# Mutating a minibinder against a bacterial tetratricopeptide repeat protein

The target is a bacterial tetratricopeptide repeat protein, or one domain of it: MPNGSRKNLDKKIKDCRQLVSSKKVISCLEALFLSTNDGLVAYELGHEFEKIGKTRDAVEYYERAETLFKQPIYKNMARAAINNLAIETLLAAKKKKGRR

The starting binder is: MGRLSMLELMEIVEEIGEALDELPDPSDEEIMEVVEEVLEKHGLEDPNQAQVLRRNFKDIVKSYRADRKGELEEEEDN

The two are predicted to dock like this:
Amino acid sequence: MPNGSRKNLDKKIKDCRQLVSSKKVISCLEALFLSTNDGLVAYELGHEFEKIGKTRDAVEYYERAETLFKQPIYKNMARAAINNLAIETLLAAKKKKGRR
Amino acid sequence: MGRLSMLELMEIVEEIGEALDELPDPSDEEIMEVVEEVLEKHGLEDPNQAQVLRRNFKDIVKSYRADRKGELEEEEDN
Repeated sequence: MPNGSRKNLDKKIKDCRQLVSSKKVISCLEALFLSTNDGLVAYELGHEFEKIGKTRDAVEYYERAETLFKQPIYKNMARAAINNLAIETLLAAKKKKGRR
Repeated sequence: MGRLSMLELMEIVEEIGEALDELPDPSDEEIMEVVEEVLEKHGLEDPNQAQVLRRNFKDIVKSYRADRKGELEEEEDN
């Protein structure tokens, strides 16, 4: 059933994203991901977690998205997001050590 | 900021693909012109997302040309 139409999935994602808080947006998208297992929804979850600073959760969802996407362009977008977050994590760790 | 969601990125990719489908065997320059036109139309400002799009369309075309040439004839020095 949910694997029939990309237009329907796009609408459901947009409906989730219109919710008023990041917590509600994430809960809505998590339920959608459980029912669809779609790389698009996984990427949107990674994006939402990144926006609220939850880097580990963001990376996990971006990795799921990279695996689930079939086209290289979308896999590469997910990988780029992962790489950016890895660099930010390394810089934050260096900053903590450098404070001494 | 200028960072697009995946829905918006997918729209850009589809629009680029449709424009390239109208071009028979586009050159790298023609591909990049289409890519930049669509990026500008959608207002993509995030340099990382823009770079991924630019690189992927160049790499896909380059890979296709190399495979086709290798399939038809030996091209290493002739």

Every structure and outcome here is predicted, and none comes from a measurement.

## Mutant 1

Does p.Met10Gln/p.Leu53Lys/p.Asn56Gln in the binder hurt its binding?

Result: Yes, predicted binding suffers, and the starting binder remains the baseline. Two hydrophobic helix residues become polar, and a loop amide lengthens. Neither design can be placed reliably on the target, so contacts cannot explain the difference.

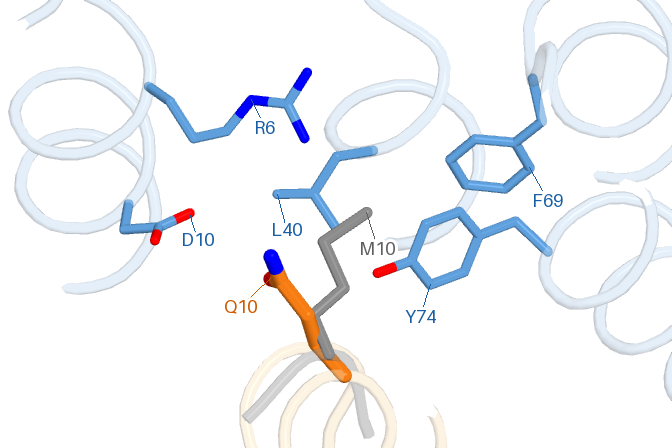
p.Met10Gln, with the old side chain gray, the new one orange, and target Arg6, Leu40, Phe69 and Tyr74 blue. Dashes in these pictures mark polar contacts in a single prediction; the description keeps to bonds found in a majority of the models.

## Mutant 2

Is binding to the target diminished in the p.Arg3Asn/p.Leu7Ile/p.Leu9Arg mutant?

Result: Yes, it is predicted to be diminished, and the baseline stays. A binder loop loses a positive charge, while helix 1 gains one along with a β-branched residue. With both binding modes uncertain, the cause is unknown.

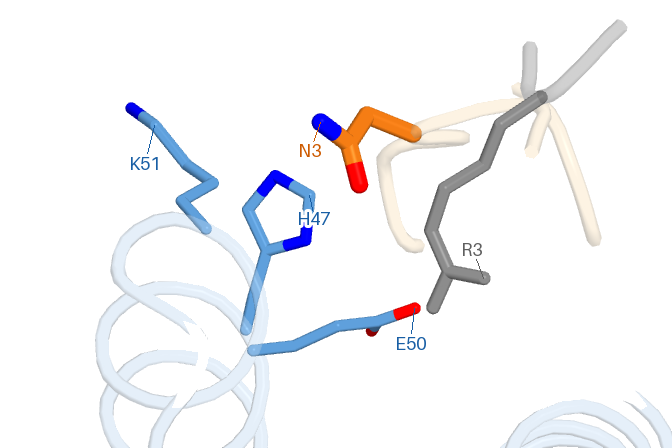
p.Arg3Asn near target His47, Glu50 and Lys51, with the old binder overlaid on the new pose.

## Mutant 3

With p.Glu11Trp/p.Val52Lys, does the binder hold onto the target more firmly?

Result: No, less firmly in the prediction, so neither mutation is kept. Binder helix 1 trades an acid for a bulky aromatic, and helix 3 trades a small hydrophobic residue for a charged one. There is still no dependable complex to interpret.

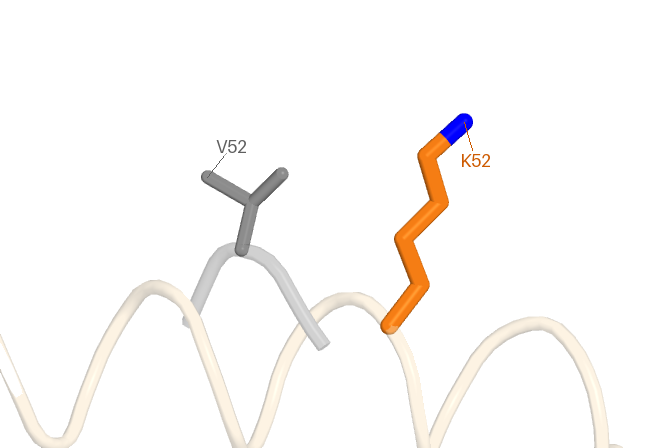
p.Val52Lys, with the old binder overlaid on the new pose and no target residue near enough to draw.

## Mutant 4

Is p.Ala66Val/p.Glu74Asp/p.Asp77Ala a gain or a loss for binding?

Result: A predicted gain, and this mutant becomes the baseline. The binder now takes a credible position on the target, yet none of the three new helix 4 residues makes a persistent contact. The benefit may be indirect, perhaps from less charge repulsion in the binder's acidic tail.

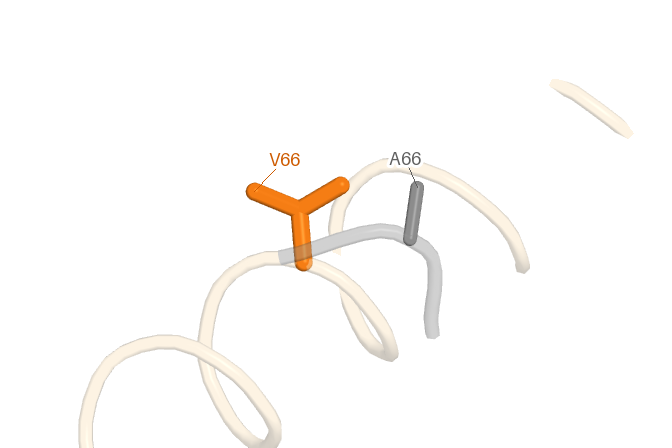
p.Ala66Val, with the old binder overlaid on the new pose and no target residue within drawing range.

## Mutant 5

Suppose p.Ser5Ala/p.Leu9Glu is present. Does this become a poorer binder?

Result: Yes, it is predicted to be far poorer, and the baseline stands. In the baseline, binder Ser5 hydrogen-bonds to target Arg17, and binder Leu9 rests against target Met77. The mutant has no reliable placement. Alanine lacks serine's hydroxyl and glutamate brings charge to a hydrophobic contact, so either could be responsible.

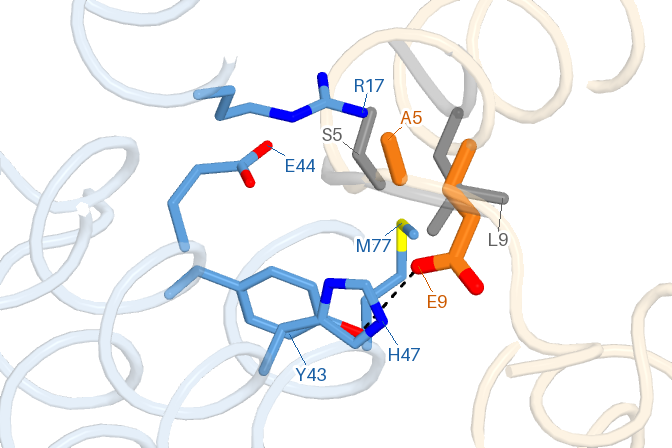
p.Ser5Ala/p.Leu9Glu with target Arg17, Tyr43, Glu44, His47 and Met77.

## Mutant 6

Does p.Arg3Lys/p.Met10Glu affect how the binder binds the target?

Result: It seems to: predicted binding weakens sharply, and both mutations are dropped. Beforehand, binder Arg3 forms a salt bridge with target Glu50, and binder Met10 nestles among target Arg6, Leu40, Phe69 and Tyr74. Afterward the docking is uncertain. Lysine preserves the charge, making a carboxylate in that mostly hydrophobic patch the likelier problem.

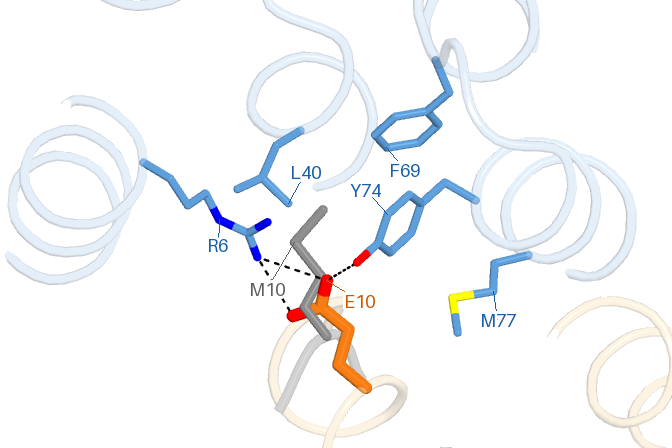
p.Met10Glu with target Arg6, Leu40, Phe69, Tyr74 and Met77.

## Mutant 7

Does p.Met6Gln/p.Met10Val/p.Asn48Ala/p.Ile60Tyr hurt binding?

Result: Yes, it badly hurts modelled binding, and the baseline is unchanged. Binder Met6 normally lies against target Leu40, Tyr43, Phe69, Tyr74 and Met77, sharing part of this patch with binder Met10. Binder Asn48 meets target Asn84, and binder Ile60 meets target Ile73. The mutant finds no convincing position. Polar glutamine and short valine may cover the patch poorly, while tyrosine may crowd its neighbours.

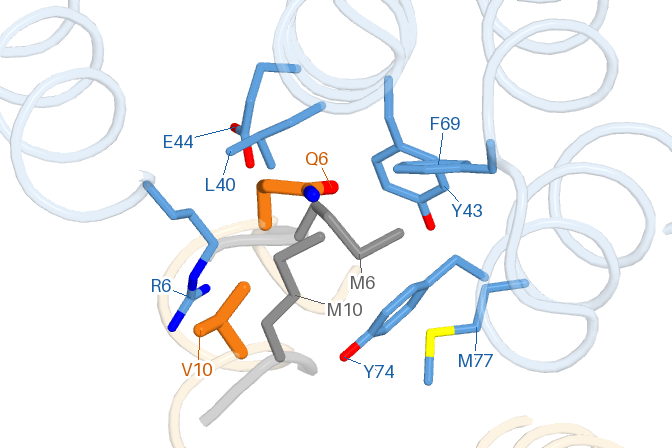
p.Met6Gln/p.Met10Val overlaid on the earlier pose, with target Leu40, Tyr43, Phe69, Tyr74 and Met77.

## Mutant 8

Is binding diminished in the p.Glu14Val/p.Gln49Arg mutant?

Result: Yes, predicted binding is greatly diminished, so the baseline stays. There, binder Glu14 forms a salt bridge with target Arg6, while binder Gln49 only grazes target Tyr43. The mutant cannot be docked with confidence. Valine cannot make that bridge, and arginine adds bulk and positive charge; either may contribute.

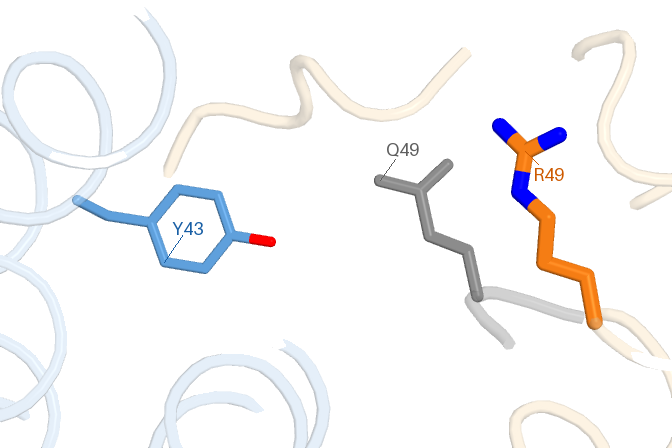
p.Gln49Arg overlaid on the earlier pose, beside target Tyr43.

## Mutant 9

With p.Phe57Pro/p.Gly70Glu, does the binder grip the target more firmly?

Result: Yes, far more firmly by prediction, and this is the new baseline. Binder Gly70 has no lasting target contact, whereas Glu70 forms a salt bridge with target Lys70. Binder position 57 stays off the target as either residue. Elsewhere, binder Leu9 gains contact with target Ile73 and Tyr74, and binder Asp59 with target Ile73. Binder Met6 loses its backbone hydrogen bond to target Glu44, and binder Leu7 leaves target Ile13 and Lys14.

The charge pair plausibly helps, but proline may also reshape the start of helix 4, so neither mutation earns sole credit.

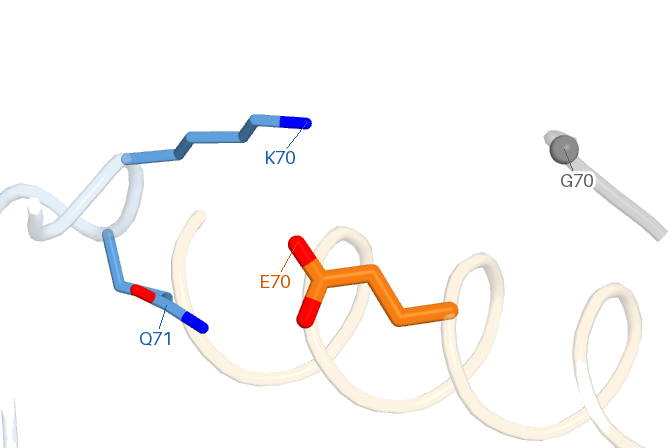
p.Gly70Glu near target Lys70 and Gln71, with the old binder overlaid on the new pose.

## Mutant 10

Is p.Asp67Leu/p.Glu73Ala a gain or a loss for binding?

Result: A large predicted loss, and the baseline holds. Binder Asp67 forms a salt bridge with target Arg6 and hydrogen bonds to target Gln71 and Tyr74, whereas binder Glu73 has no consistent partner. The mutant's placement is unreliable. Leucine can make none of those polar interactions, so it is the stronger suspect.

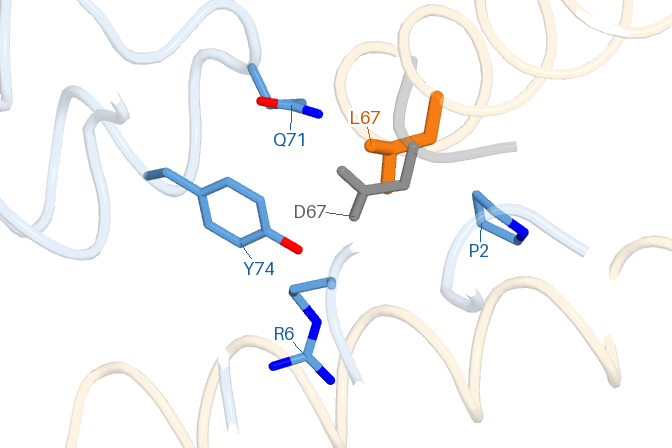
p.Asp67Leu with target Pro2, Arg6, Gln71 and Tyr74.

## Mutant 11

Suppose p.Met10Ala/p.Leu53Lys/p.Glu70Tyr/p.Asn78Ser is present. Is the binder poorer for it?

Result: Yes, much poorer in the prediction, and nothing is carried forward. The mutant lacks a trustworthy binding mode, with three plausible causes. Alanine cannot fill binder Met10's place against target Leu40, Phe69 and Tyr74. Lysine puts charge where binder Leu53 meets target Ile73, and tyrosine cannot form the salt bridge to target Lys70. Binder Asn78 has no regular contact to lose.

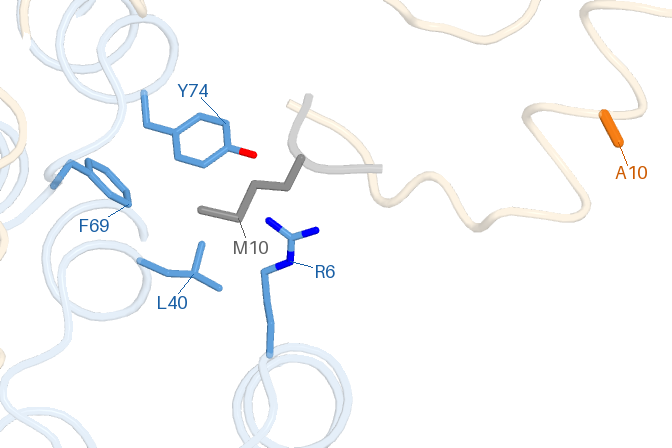
p.Met10Ala overlaid on the earlier pose, with target Arg6, Leu40, Phe69 and Tyr74.

## Mutant 12

Does p.Asp59Phe/p.Ile60Leu/p.Asp67Ser/p.Glu75Val affect binding?

Result: It seems to: computed binding weakens greatly, and the baseline remains. Binder position 59 lets go of target Pro72 and Ile73, and binder position 75 of target Pro2. Binder Leu60 merely brushes target Ile73, where isoleucine sits snugly. Binder Ser67 replaces aspartate's salt bridge and hydrogen bonds with a faint touch on target Gln71.

Binder Leu9 and Met10 also shed contacts. Helix 4 appears to loosen, and new interactions from binder Arg3 and Ser5 apparently cannot compensate.

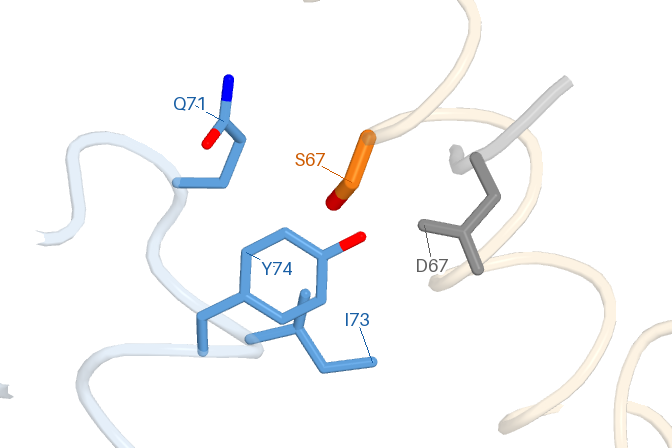
p.Asp67Ser near target Gln71, Ile73 and Tyr74, with the old binder overlaid on the new pose.

## Mutant 13

Does p.Leu7Met/p.Val52Ile/p.Leu53Arg hurt binding?

Result: Yes, predicted binding suffers severely, and the baseline stays. Binder Leu7 lies against target Asp10 and Leu40, binder Val52 against target Ile73 and Asn76, and binder Leu53 against target Ile73. After mutation, no clear complex emerges. Two changes preserve hydrophobic character, so the charged arginine beside target Ile73 is the most suspicious, although altered shape could also matter.

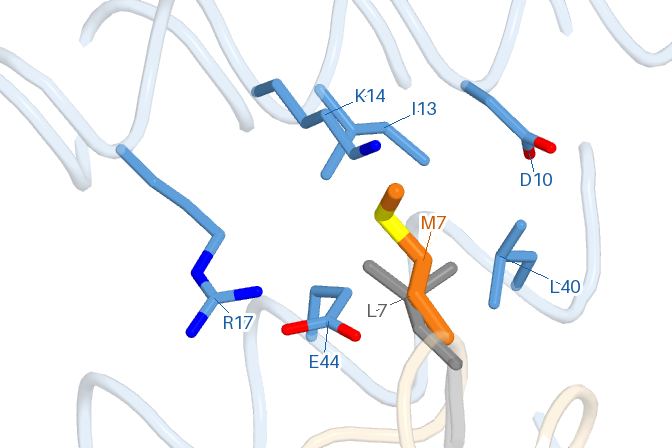
p.Leu7Met with target Asp10, Ile13, Lys14, Arg17, Leu40 and Glu44.

## Mutant 14

Is binding diminished in the p.Val52Ala/p.Leu53Arg/p.Glu75Trp mutant?

Result: Yes, it is predicted to fall steeply, and the mutant is set aside. Its position on the target is uncertain. Alanine offers less surface to target Ile73 and Asn76, and tryptophan adds bulk where binder Glu75 meets target Pro2. Arginine again replaces binder Leu53, suggesting that target Ile73 prefers a nonpolar neighbour, though the mutation is not tested alone.

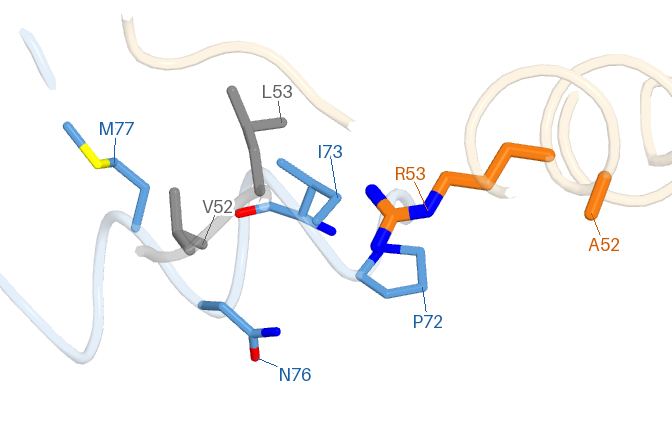
p.Val52Ala/p.Leu53Arg overlaid on the earlier pose, with target Pro72, Ile73, Asn76 and Met77.

## Mutant 15

With p.Leu7Val/p.Ile60Leu/p.Asn78Phe, does the binder hold on more firmly?

Result: No, its predicted hold is far weaker, and the baseline is kept. The mutant has no well-defined placement. Valine shortens binder Leu7's reach toward target Asp10 and Leu40, and leucine moves the branch point of binder Ile60 beside target Ile73. Shape may therefore matter as well as hydrophobicity, though an effect of the terminal phenylalanine cannot be excluded.

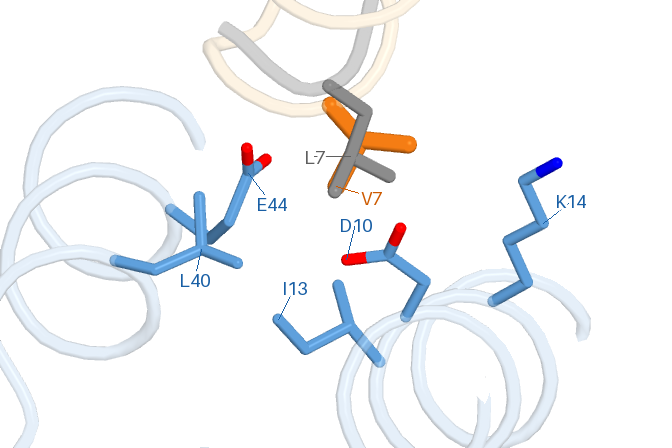
p.Leu7Val with target Asp10, Ile13, Lys14, Leu40 and Glu44.

## Mutant 16

Is p.Leu4Lys/p.Asn48Ala/p.Lys62Ala/p.Ser63Ala a gain or a loss for binding?

Result: A predicted gain, and all four mutations join the baseline. Binder Ser63 contacts target Gln71 and Ile73, hydrogen-bonding to the latter's backbone; Ala63 instead sits against target Gln71 and Tyr74. Binder position 62 trades target Pro72 for a light touch on Gln71. Binder Lys4 skims target Tyr43 and His47 rather than Met77, and binder Ala48 just reaches target Ala80.

The whole binder shifts. Its Arg3 gains a salt bridge to target Glu88, and its Met6 regains the backbone hydrogen bond to target Glu44, while its Leu9 and Asp59 lose some packing. Smaller side chains may allow better seating, but their individual effects are unresolved.

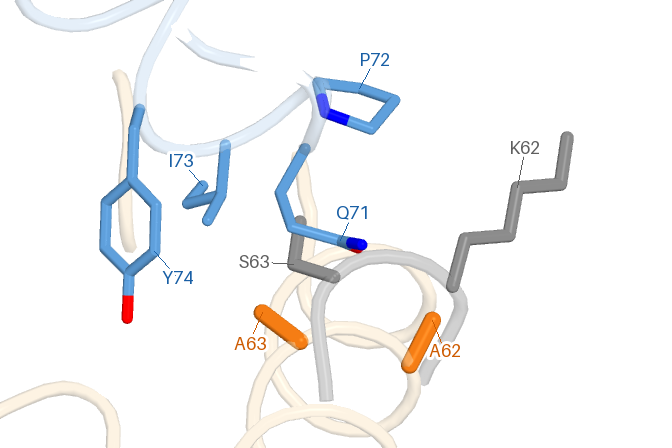
p.Lys62Ala/p.Ser63Ala with target Gln71, Pro72, Ile73 and Tyr74.

## Mutant 17

Suppose p.Ser5Leu/p.Gln49Asn/p.Glu71Ile/p.Glu75Asp is present. Does this become a poorer binder?

Result: Yes, a far poorer one by prediction, so the baseline stands. Binder Ser5 lightly touches target Arg17, Tyr43, Glu44 and His47, and binder Gln49 leans on target Met77. Binder Glu71 and Glu75 have little or no contact. The mutant's docking is doubtful. Leucine may fit poorly in serine's largely polar surroundings, and asparagine may fall short of target Met77.

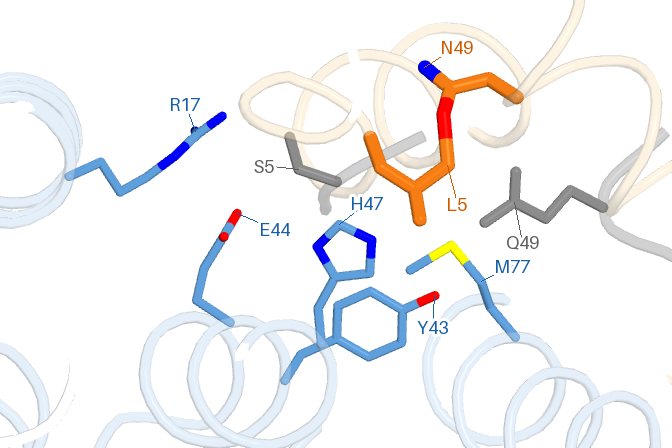
p.Ser5Leu/p.Gln49Asn with target Arg17, Tyr43, Glu44, His47 and Met77.

## Mutant 18

Does p.Ser5Tyr/p.Val66Met affect binding?

Result: It seems to: predicted binding weakens, and neither mutation is kept. Where serine makes only glancing contact, binder Tyr5 presses against target Arg17, Glu44 and His47 and hydrogen-bonds to target Glu48 and Lys51. Binder Met66 meets target Gln71, as valine does. However, binder Arg3 loses its salt bridge to target Glu88, and binder Asp67 its hydrogen bond to target Tyr74. These losses may outweigh the added contacts.

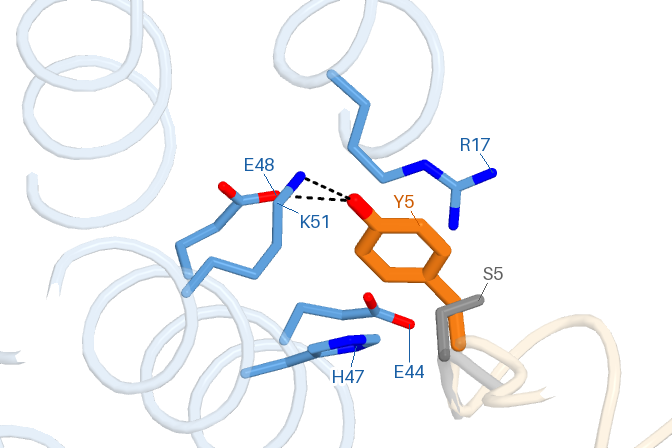
p.Ser5Tyr with target Arg17, Glu44, His47, Glu48 and Lys51.

## Mutant 19

Does p.Gln49Glu/p.Arg55Glu hurt binding?

Result: No, predicted binding is essentially unchanged, and the baseline is retained. Binder Glu49 rests on target Met77 just as the similarly sized glutamine does, and binder position 55 has no stable target contact either way. New contacts from binder Arg3 to target Ala81 and from binder Asp46 to target Asn84 bring no evident advantage.

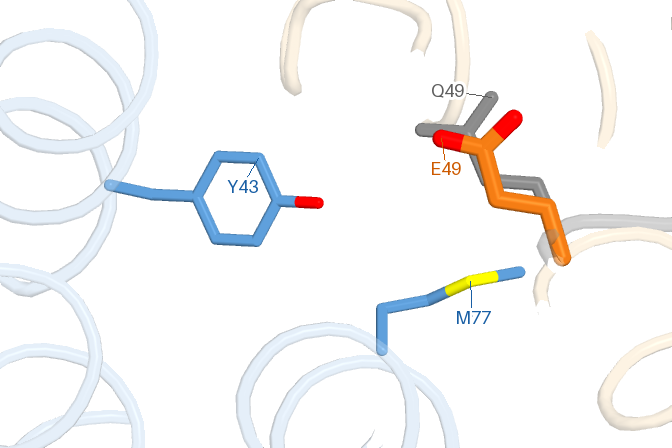
p.Gln49Glu with target Tyr43 and Met77.

## The final design and what the target wants

The best design is mutant 16, which also carries the mutations of mutants 4 and 9. It has a confidently modelled interface and is predicted to bind far better than the starting binder.

Its sequence is: MGRKSMLELMEIVEEIGEALDELPDPSDEEIMEVVEEVLEKHGLEDPAQAQVLRRNPKDIVAAYRVDRKEELEDEEAN

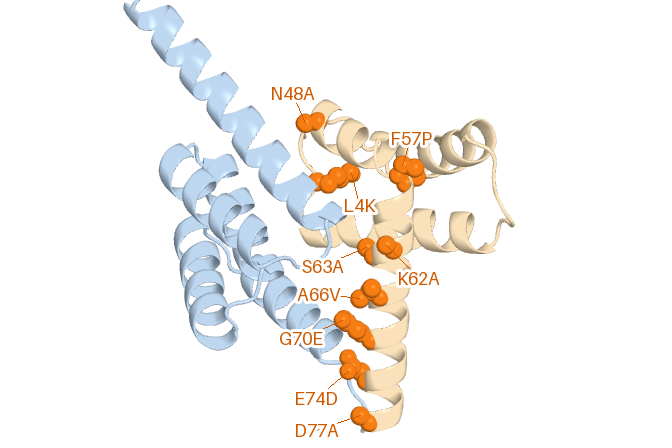
The final complex, with the target pale blue, the binder pale orange, and side chains that differ from the start as orange spheres.

The predictions favor hydrophobic cover for target Leu40, Tyr43, Phe69, Tyr74 and Met77. Long, flexible binder Met6 and Met10 supply much of it, flanked by Leu7, Leu9 and Val13. Aliphatic binder Val52, Leu53 and Ile60 extend that cover over target Ile73, Asn76 and Met77, while small Ala63 and Val66 fit beside target Gln71.

Around this core, the predictions favor matched polar groups: binder Arg3 for target Glu50 and Glu88, the backbone of binder residues 6 and 7 for target Glu44, and binder Asp67 for target Tyr74. Serine appears to suit binder position 5, and glutamine or glutamate position 49. Binder Pro57 and Glu70 are favored as a pair, although neither is among the final design's steady contacts.

Because every mutation comes with others, what to avoid is an inference. The predictions disfavor designs that shorten or add polarity to binder Met6 and Met10, put charge at binder positions 9, 52 or 53, or replace binder Asp67. Even conservative swaps of binder Leu7 and Ile60 appear only in mutants predicted to bind more weakly.